User: The target is the sulfur carrier protein CysO.
Target sequence: MPATGSTLAAVIDDLEANHAGLKDRLINDGKLHRFVNVYVNDEDVRFSGGLDTEVADGDSVTILPAVAGG
Starting binder sequence: EIARLERQVAGYRRQMRPLIAEQMRLNATMEGHLRAYRRAVAAGEIGAAERRYRADERAYVRRLDRIQRKSGGVSRPSARVRARLREARRRASQ

A model of the two together, with the target as the first chain:
Amino acid sequence: MPATGSTLAAVIDDLEANHAGLKDRLINDGKLHRFVNVYVNDEDVRFSGGLDTEVADGDSVTILPAVAGG
Amino acid sequence: EIARLERQVAGYRRQMRPLIAEQMRLNATMEGHLRAYRRAVAAGEIGAAERRYRADERAYVRRLDRIQRKSGGVSRPSARVRARLREARRRASQ
């Protein structure tokens, strides 16, 4: 059953199923990592409830982790 | 009031879009630098490749930090307007 009307946290959990290790790259100690930016409908989620931000069907979610090399 | 607040939210979204695009371009550029670093190391060049990559990484972090500061400057007022919009919609539903 698809998760409709979910939080950002639930969306990330769902993505983790297909991208092992993704959650640890985005979340530290229950919060988004300092240099990870996530936007829902072009708005920075840090100002809308962080991981508790509501994500509805049709919402745009953009996840931009920092690029890092070796 | 609802329509006015909706227009304000749309305005903030328009301001955010170029910042998000700038971050995407910055990340793409940095990925290119990482690929160039890997090629140089694979070709046996170590010292110059390392120095170049560290300089690119420092520039990347500085520009990323600047983008994050600008995004906060748009998103903080946007969040206040969005809170007012939620309240206005709640009142209209009573």
All structures and binding effects discussed here are computed, not measured. The starting binder is the first baseline, and the first step makes one edit to it, R82K. What does R82 do, and what follows?

Advisor: R82 sits on the binder's second helix, where it lies against the target's E43 and forms a salt bridge with it. With lysine there, predicted affinity is essentially unchanged, so the baseline stays as it was. K82 keeps both the packing and the salt bridge. The likely reason is that both side chains are long and positively charged, so either can answer the negative charge of E43.

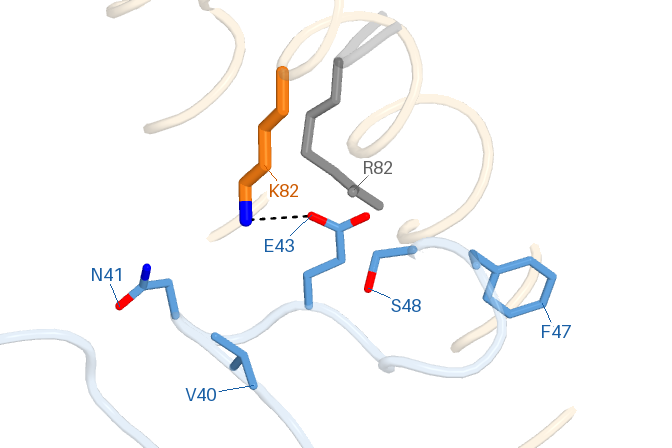
Close-up of R82K near the target's V40, N41, E43, F47 and S48, with the old side chain gray, the new one orange and the target's residues blue. Each close-up shows one of several predicted models, with close polar atoms joined by dashes; only those that persist from model to model count as bonds in the text.

User: The next edit is S75G, also on the second helix. What is the serine touching?

Advisor: S75 rests against the target's F47. The glycine version is predicted to bind more weakly, and the edit is dropped. G75 has no lasting contact with the target, and nearby the binder's S78 loses its hydrogen bond to E43, while Y60 no longer packs on V67. Y12 and R86 pick up new contacts with E43 and E54. A plausible reading is that glycine, having no side chain, leaves F47 less well covered.

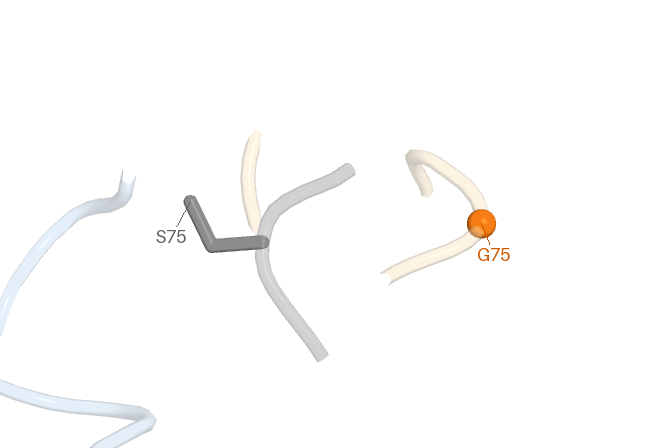
Close-up of S75G, with the old binder laid onto the new pose; no target residue is close enough to be drawn.

User: Now G72W, close to S75. Does the glycine contribute anything at the interface?

Advisor: Very little: G72 only grazes the target's F47. With tryptophan, computed binding goes up, so G72W is carried forward into a new baseline. W72 packs on R46 and F47 and hydrogen-bonds to D44, and the binder's D65 now also rests on F35. The probable gain is a broad aromatic surface beside F47, where there was almost nothing before.

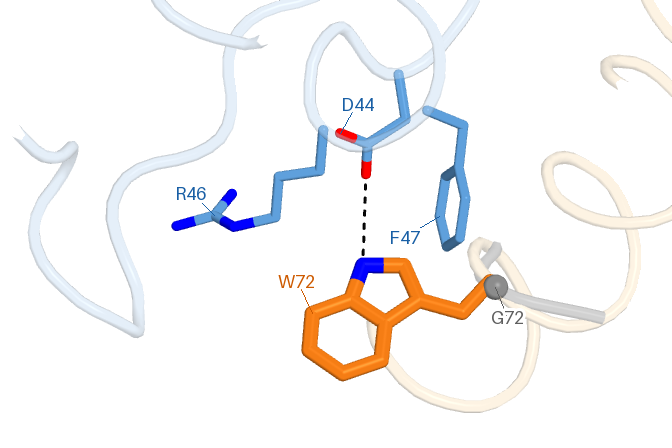
Close-up of G72W near the target's D44, R46 and F47.

User: With W72 in place, the following step tries R82K again. Does the new neighbor alter the result?

Advisor: R82 still packs on the target's E43 and forms a salt bridge with it. By the calculation, the two versions again come out level, and the baseline keeps its arginine. K82 reproduces both contacts, which fits the earlier inference that the positive charge matters here more than which residue carries it.

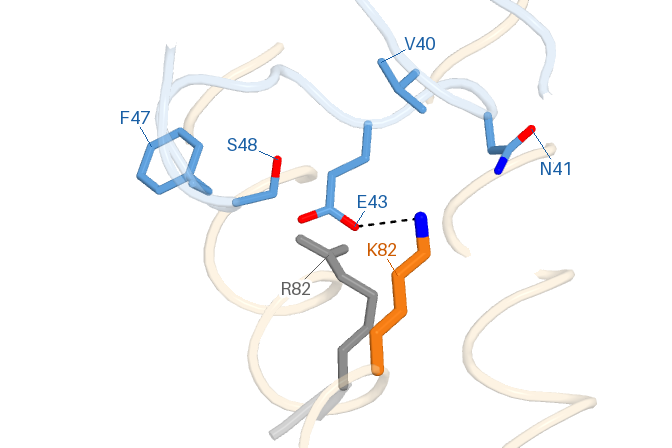
Close-up of R82K in the design carrying W72, near the target's V40, N41, E43, F47 and S48.

User: Next come two edits together, S71W + R82Y. What do the old residues do, and how does the pair fare?

Advisor: S71 just brushes the target's Y39, while R82 holds E43 through packing and a salt bridge. The pair is strongly disfavored by the calculation, and neither edit is kept. The model doesn't settle on a placement reliable enough to read contacts from, so the structure offers no explanation. Tyrosine does give up the positive charge facing E43, but the two edits came together, and the drop can't be assigned to either.

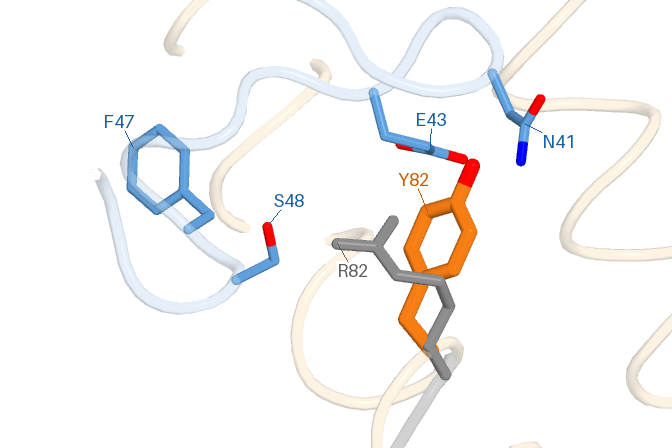
Close-up of R82Y, with the variant laid onto the earlier design's pose, near the target's N41, E43, F47 and S48.

User: Another pair, Q68Y + R76F. Both look like swaps of a polar side chain for an aromatic one. What is there beforehand?

Advisor: Q68 hydrogen-bonds to the target's N37 and to the backbone of R34, and R76 packs on F47. The double variant is inferior by the score, so the baseline stands. Y68 keeps a hydrogen bond to N37 and packs on it, but the link to R34 is gone; F76 still packs on F47. Elsewhere, V61 and L64 lose their packing on F35, and D65 loses its salt bridge with R34. The bulkier ring at 68 may disturb these neighbors, though the pairing leaves that unproven.

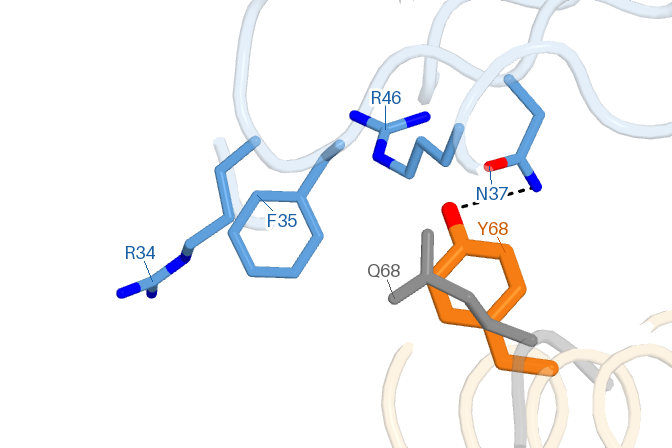
Close-up of Q68Y near the target's R34, F35, N37 and R46.

User: Back to position 75, this time with S75N. The serine still packs on F47, I take it?

Advisor: It does, and that is its one direct contact in this baseline. Asparagine is predicted to bind more weakly, and the edit is not adopted. That is a puzzle if contacts are simply counted: N75 packs on the target's D44 and F47 and hydrogen-bonds to the backbone of D44. Meanwhile W72 loses its hydrogen bond to D44, and S78 loses its own to E43. Perhaps the larger side chain gains its contacts at its neighbors' expense.

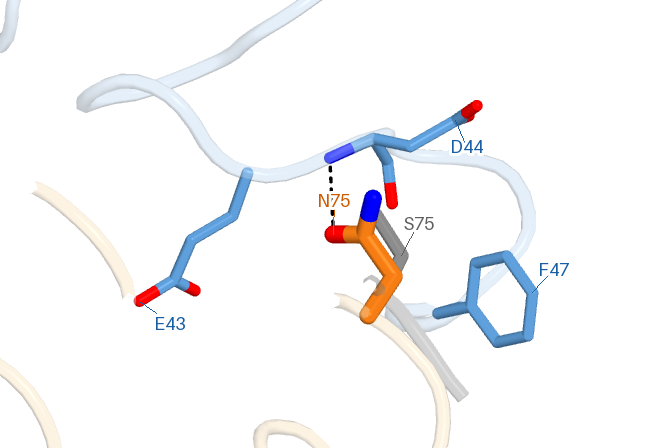
Close-up of S75N near the target's E43, D44 and F47.

User: Then S75H + R82H, a histidine at each of two positions already examined. What happens?

Advisor: Beforehand, S75 packs on the target's F47, and R82 packs on E43 with a salt bridge. With both histidines, computed binding goes down sharply, and the baseline is unchanged. H75 touches E43, D44 and F47 and hydrogen-bonds to the backbone of D44; H82 packs on E43 and hydrogen-bonds to it. Against that, W72 loses its contacts with D44 and R46, and M16 comes away from D42. Crowding around W72 is one possible cause, but the two edits can't be separated.

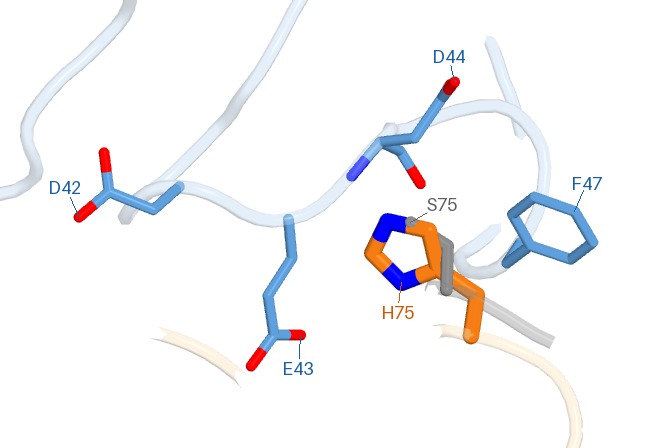
Close-up of S75H near the target's D42, E43, D44 and F47.

User: The next edit is L64H, which puts a more polar side chain where a greasy one was. What does L64 touch?

Advisor: It packs on the target's F35. The histidine version is superior by the score, so L64H joins G72W in the baseline. H64 still packs on F35 and adds a hydrogen bond to N37, and Y60 now reaches F35 too. There are losses as well: Q23 gives up hydrogen bonds to N37 and Y39, and N27 gives up one to the backbone of P65. Histidine is both aromatic and polar, which may suit a spot where F35 and N37 lie close together.

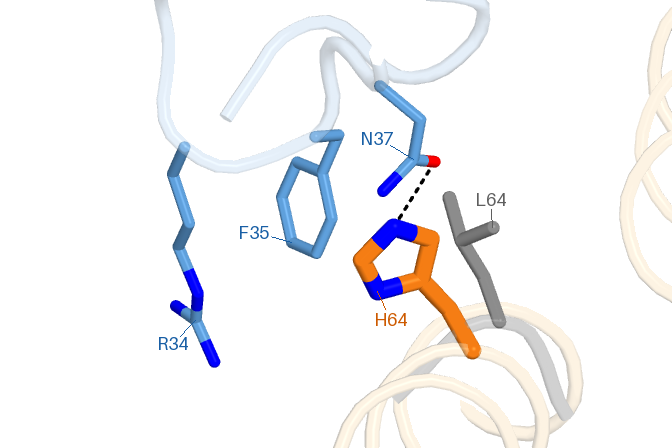
Close-up of L64H near the target's R34, F35 and N37.

User: Now one edit on each helix, I20T + E57D. What are the starting contacts?

Advisor: On the first helix, I20 packs on the target's Y39 and D42. On the second, E57 barely meets A68 and G69. Together the edits are disfavored by the calculation, and neither is carried forward. T20 keeps Y39 but loses D42, while D57 gains a hydrogen bond to the backbone of G69. R13 also shifts its salt bridge from D42 to E43. Threonine's smaller, less greasy side chain may cover Y39 less well, although no step tests it alone.

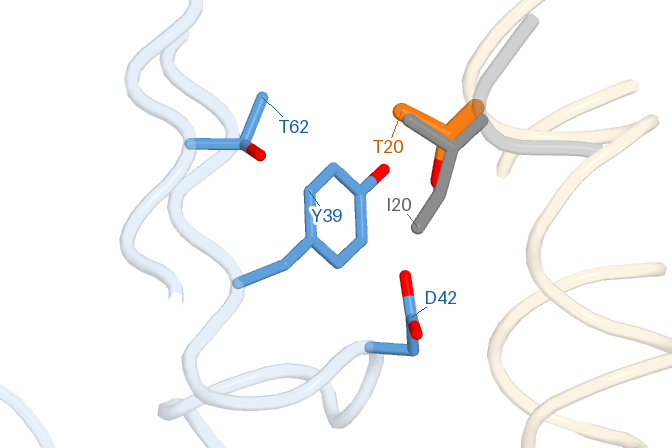
Close-up of I20T near the target's Y39, D42 and T62.

User: R82K comes up once more, now with H64 and W72 both present. Is R82 still paired with E43?

Advisor: It still packs on the target's E43, but the salt bridge is absent from this baseline's model. Predicted affinity holds steady with lysine, and arginine stays. K82 packs on E43 and does form the salt bridge, and the backbone of A79 gains a hydrogen bond to E43. These extra contacts bring no predicted gain, and the contacts alone don't say why.

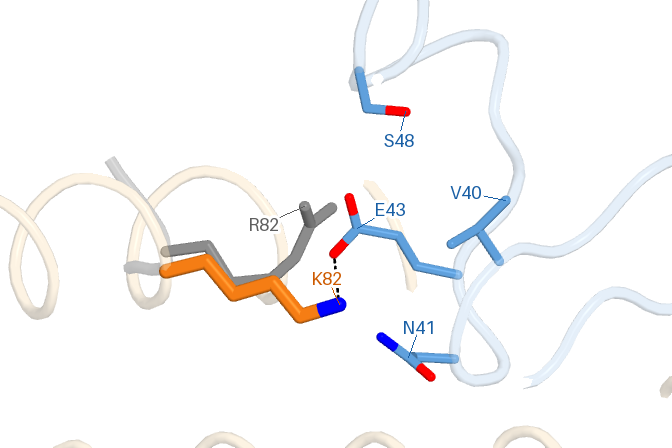
Close-up of R82K in the design carrying H64 and W72, near the target's V40, N41, E43 and S48.

User: The following step joins E31R + Y60W. What do those two residues contribute?

Advisor: E31 packs on the target's V67, and Y60 packs on F35 and A68. The double variant is predicted to bind more tightly, so both edits enter the baseline alongside G72W and L64H. R31 hardly meets V67, whereas W60 covers F35, V67 and A68. E57 gains a hydrogen bond to the backbone of G69, and H64 loses its bond to N37. The wider aromatic surface of tryptophan is a reasonable explanation, but the credit can't be divided from this step.

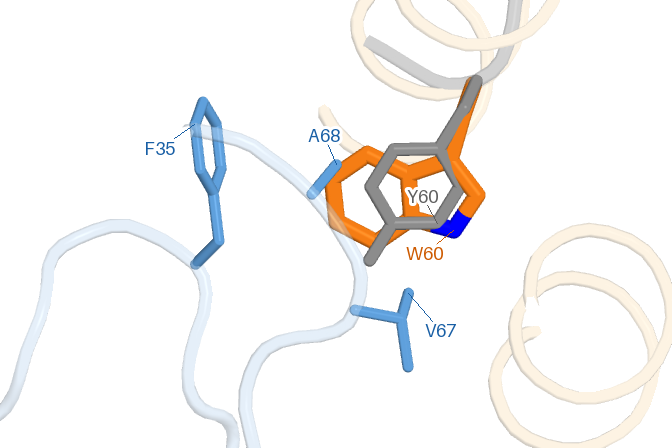
Close-up of Y60W near the target's F35, V67 and A68.

User: Next is R13F + E57V, which removes two charged side chains. What were they doing?

Advisor: R13 forms a salt bridge with the target's D42, packs on N41 and D42, and hydrogen-bonds to the backbone of N41. E57 packs on A68 and hydrogen-bonds to the backbone of G69. Computed binding falls by a wide margin, and the baseline is kept. F13 only skims N41 and D42, and V57 has no steady contact. S78 also loses its hydrogen bond to E43. Neither new side chain can replace the polar contacts of the old one, which probably matters, though the share of each edit is unknown.

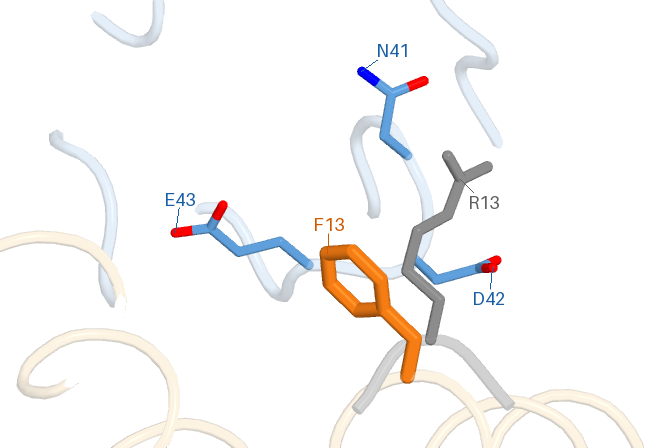
Close-up of R13F near the target's N41, D42 and E43.

User: Then W60V, a single edit at a position changed earlier. What does it show?

Advisor: W60 packs on the target's F35, V67 and A68. With valine, predicted affinity is lower, and tryptophan stays. V60 reaches only V67, and E57 loses its hydrogen bond to the backbone of G69, even as H64 and Q68 gain hydrogen bonds to N37. Valine is greasy too, so the likely shortfall is size: it covers less of this surface.

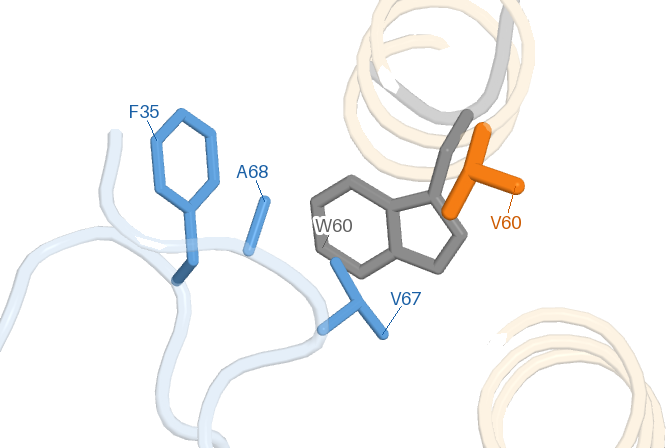
Close-up of W60V near the target's F35, V67 and A68.

User: Now M30W + V61Y, two larger aromatics at once. What do the smaller side chains hold?

Advisor: M30 packs on the target's V67, and V61 on F35. The pair is inferior by the score and is set aside. Both newcomers make contacts: W30 packs on V67 and A68 and hydrogen-bonds to the backbone of V67, and Y61 packs on F35 and A68. Yet W60 loses F35, D65 loses its salt bridge with R34, and A79 comes off F47. The added bulk may displace these neighbors, but which edit is responsible stays open.

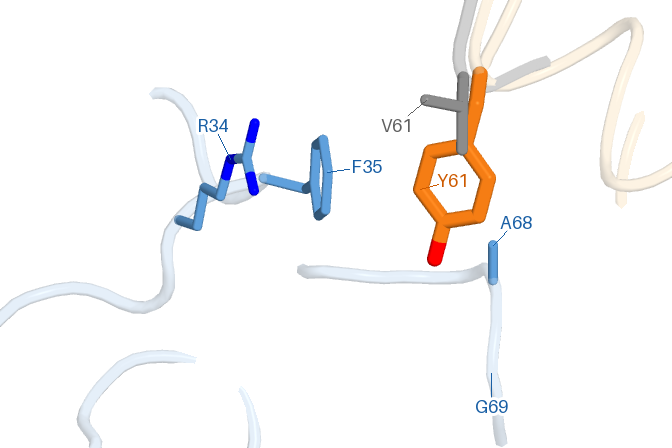
Close-up of V61Y near the target's R34, F35, A68 and G69.

User: And W72G + S75H, which returns position 72 to glycine and puts histidine at 75?

Advisor: W72 packs on the target's D44, R46 and F47 and hydrogen-bonds to D44. S75 packs on F47 and hydrogen-bonds to E43 and to the backbone of D44. The double variant is predicted to bind far more weakly, and the baseline survives. G72 barely reaches F47, H75 finds no stable contact, and S78 and A79 lose theirs with E43 and F47. Losing the large aromatic surface probably contributes, but the histidine's part can't be separated out.

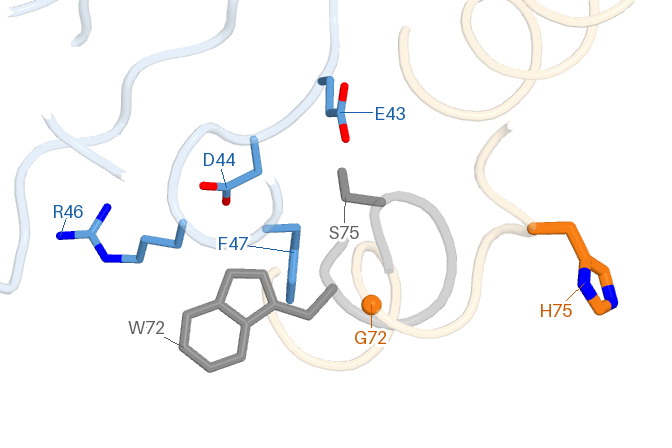
Close-up of W72G + S75H near the target's E43, D44, R46 and F47.

User: Which design is the overall best, and what does this target want from a binder?

Advisor: The overall best is the baseline from the E31R + Y60W step. It carries G72W, L64H, E31R and Y60W, and its predicted affinity is far higher than the starting binder's.
Final binder sequence: EIARLERQVAGYRRQMRPLIAEQMRLNATMRGHLRAYRRAVAAGEIGAAERRYRADERAWVRRHDRIQRKSWGVSRPSARVRARLREARRRASQ

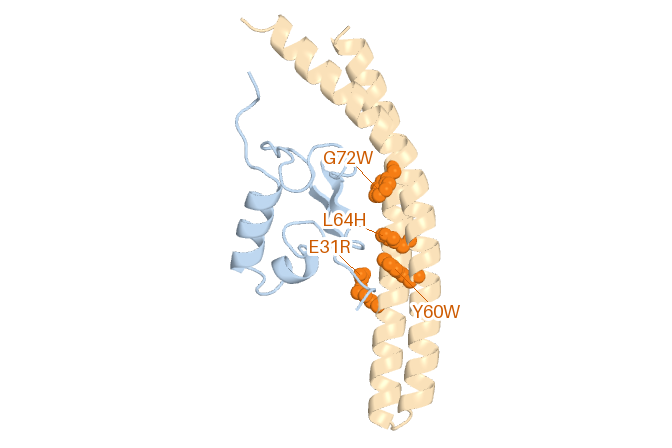
The whole final complex, with the target pale blue, the binder pale orange and the side chains that differ from the start shown as orange spheres.

The predictions favor broad aromatic cover in two places. At position 72, tryptophan is favored over glycine beside the target's F47, R46 and D44. At 60, tryptophan is favored over valine across F35, V67 and A68; its edge over tyrosine is less certain, because that edit came with E31R. At 64, histidine is favored over leucine next to F35.

Charge matters around the acidic loop. Position 82 accepts arginine or lysine facing E43, while histidine and tyrosine appear only in pairs that score much worse. R13 and R17 both pair with D42; R13 is best kept, with some doubt since it was changed only alongside E57, and R17 was never tested.

Position 75 wants something small and polar. Serine outscores glycine and asparagine, and both pairs containing histidine do badly.

Greasy side chains complete the surface: I20 on Y39, M24 on L64, M30 on V67 and V61 on F35. The variants tried at 20, 30 and 61 all came in losing pairs, so keeping the originals is the cautious choice. The same goes for Q68, R76 and E57.

What to avoid, then, is stripping cover from F47 or F35, giving up positive charge near D42 and E43, and assuming that a bigger side chain with more contacts must help. S75N gains contacts of its own and is still predicted to bind more weakly.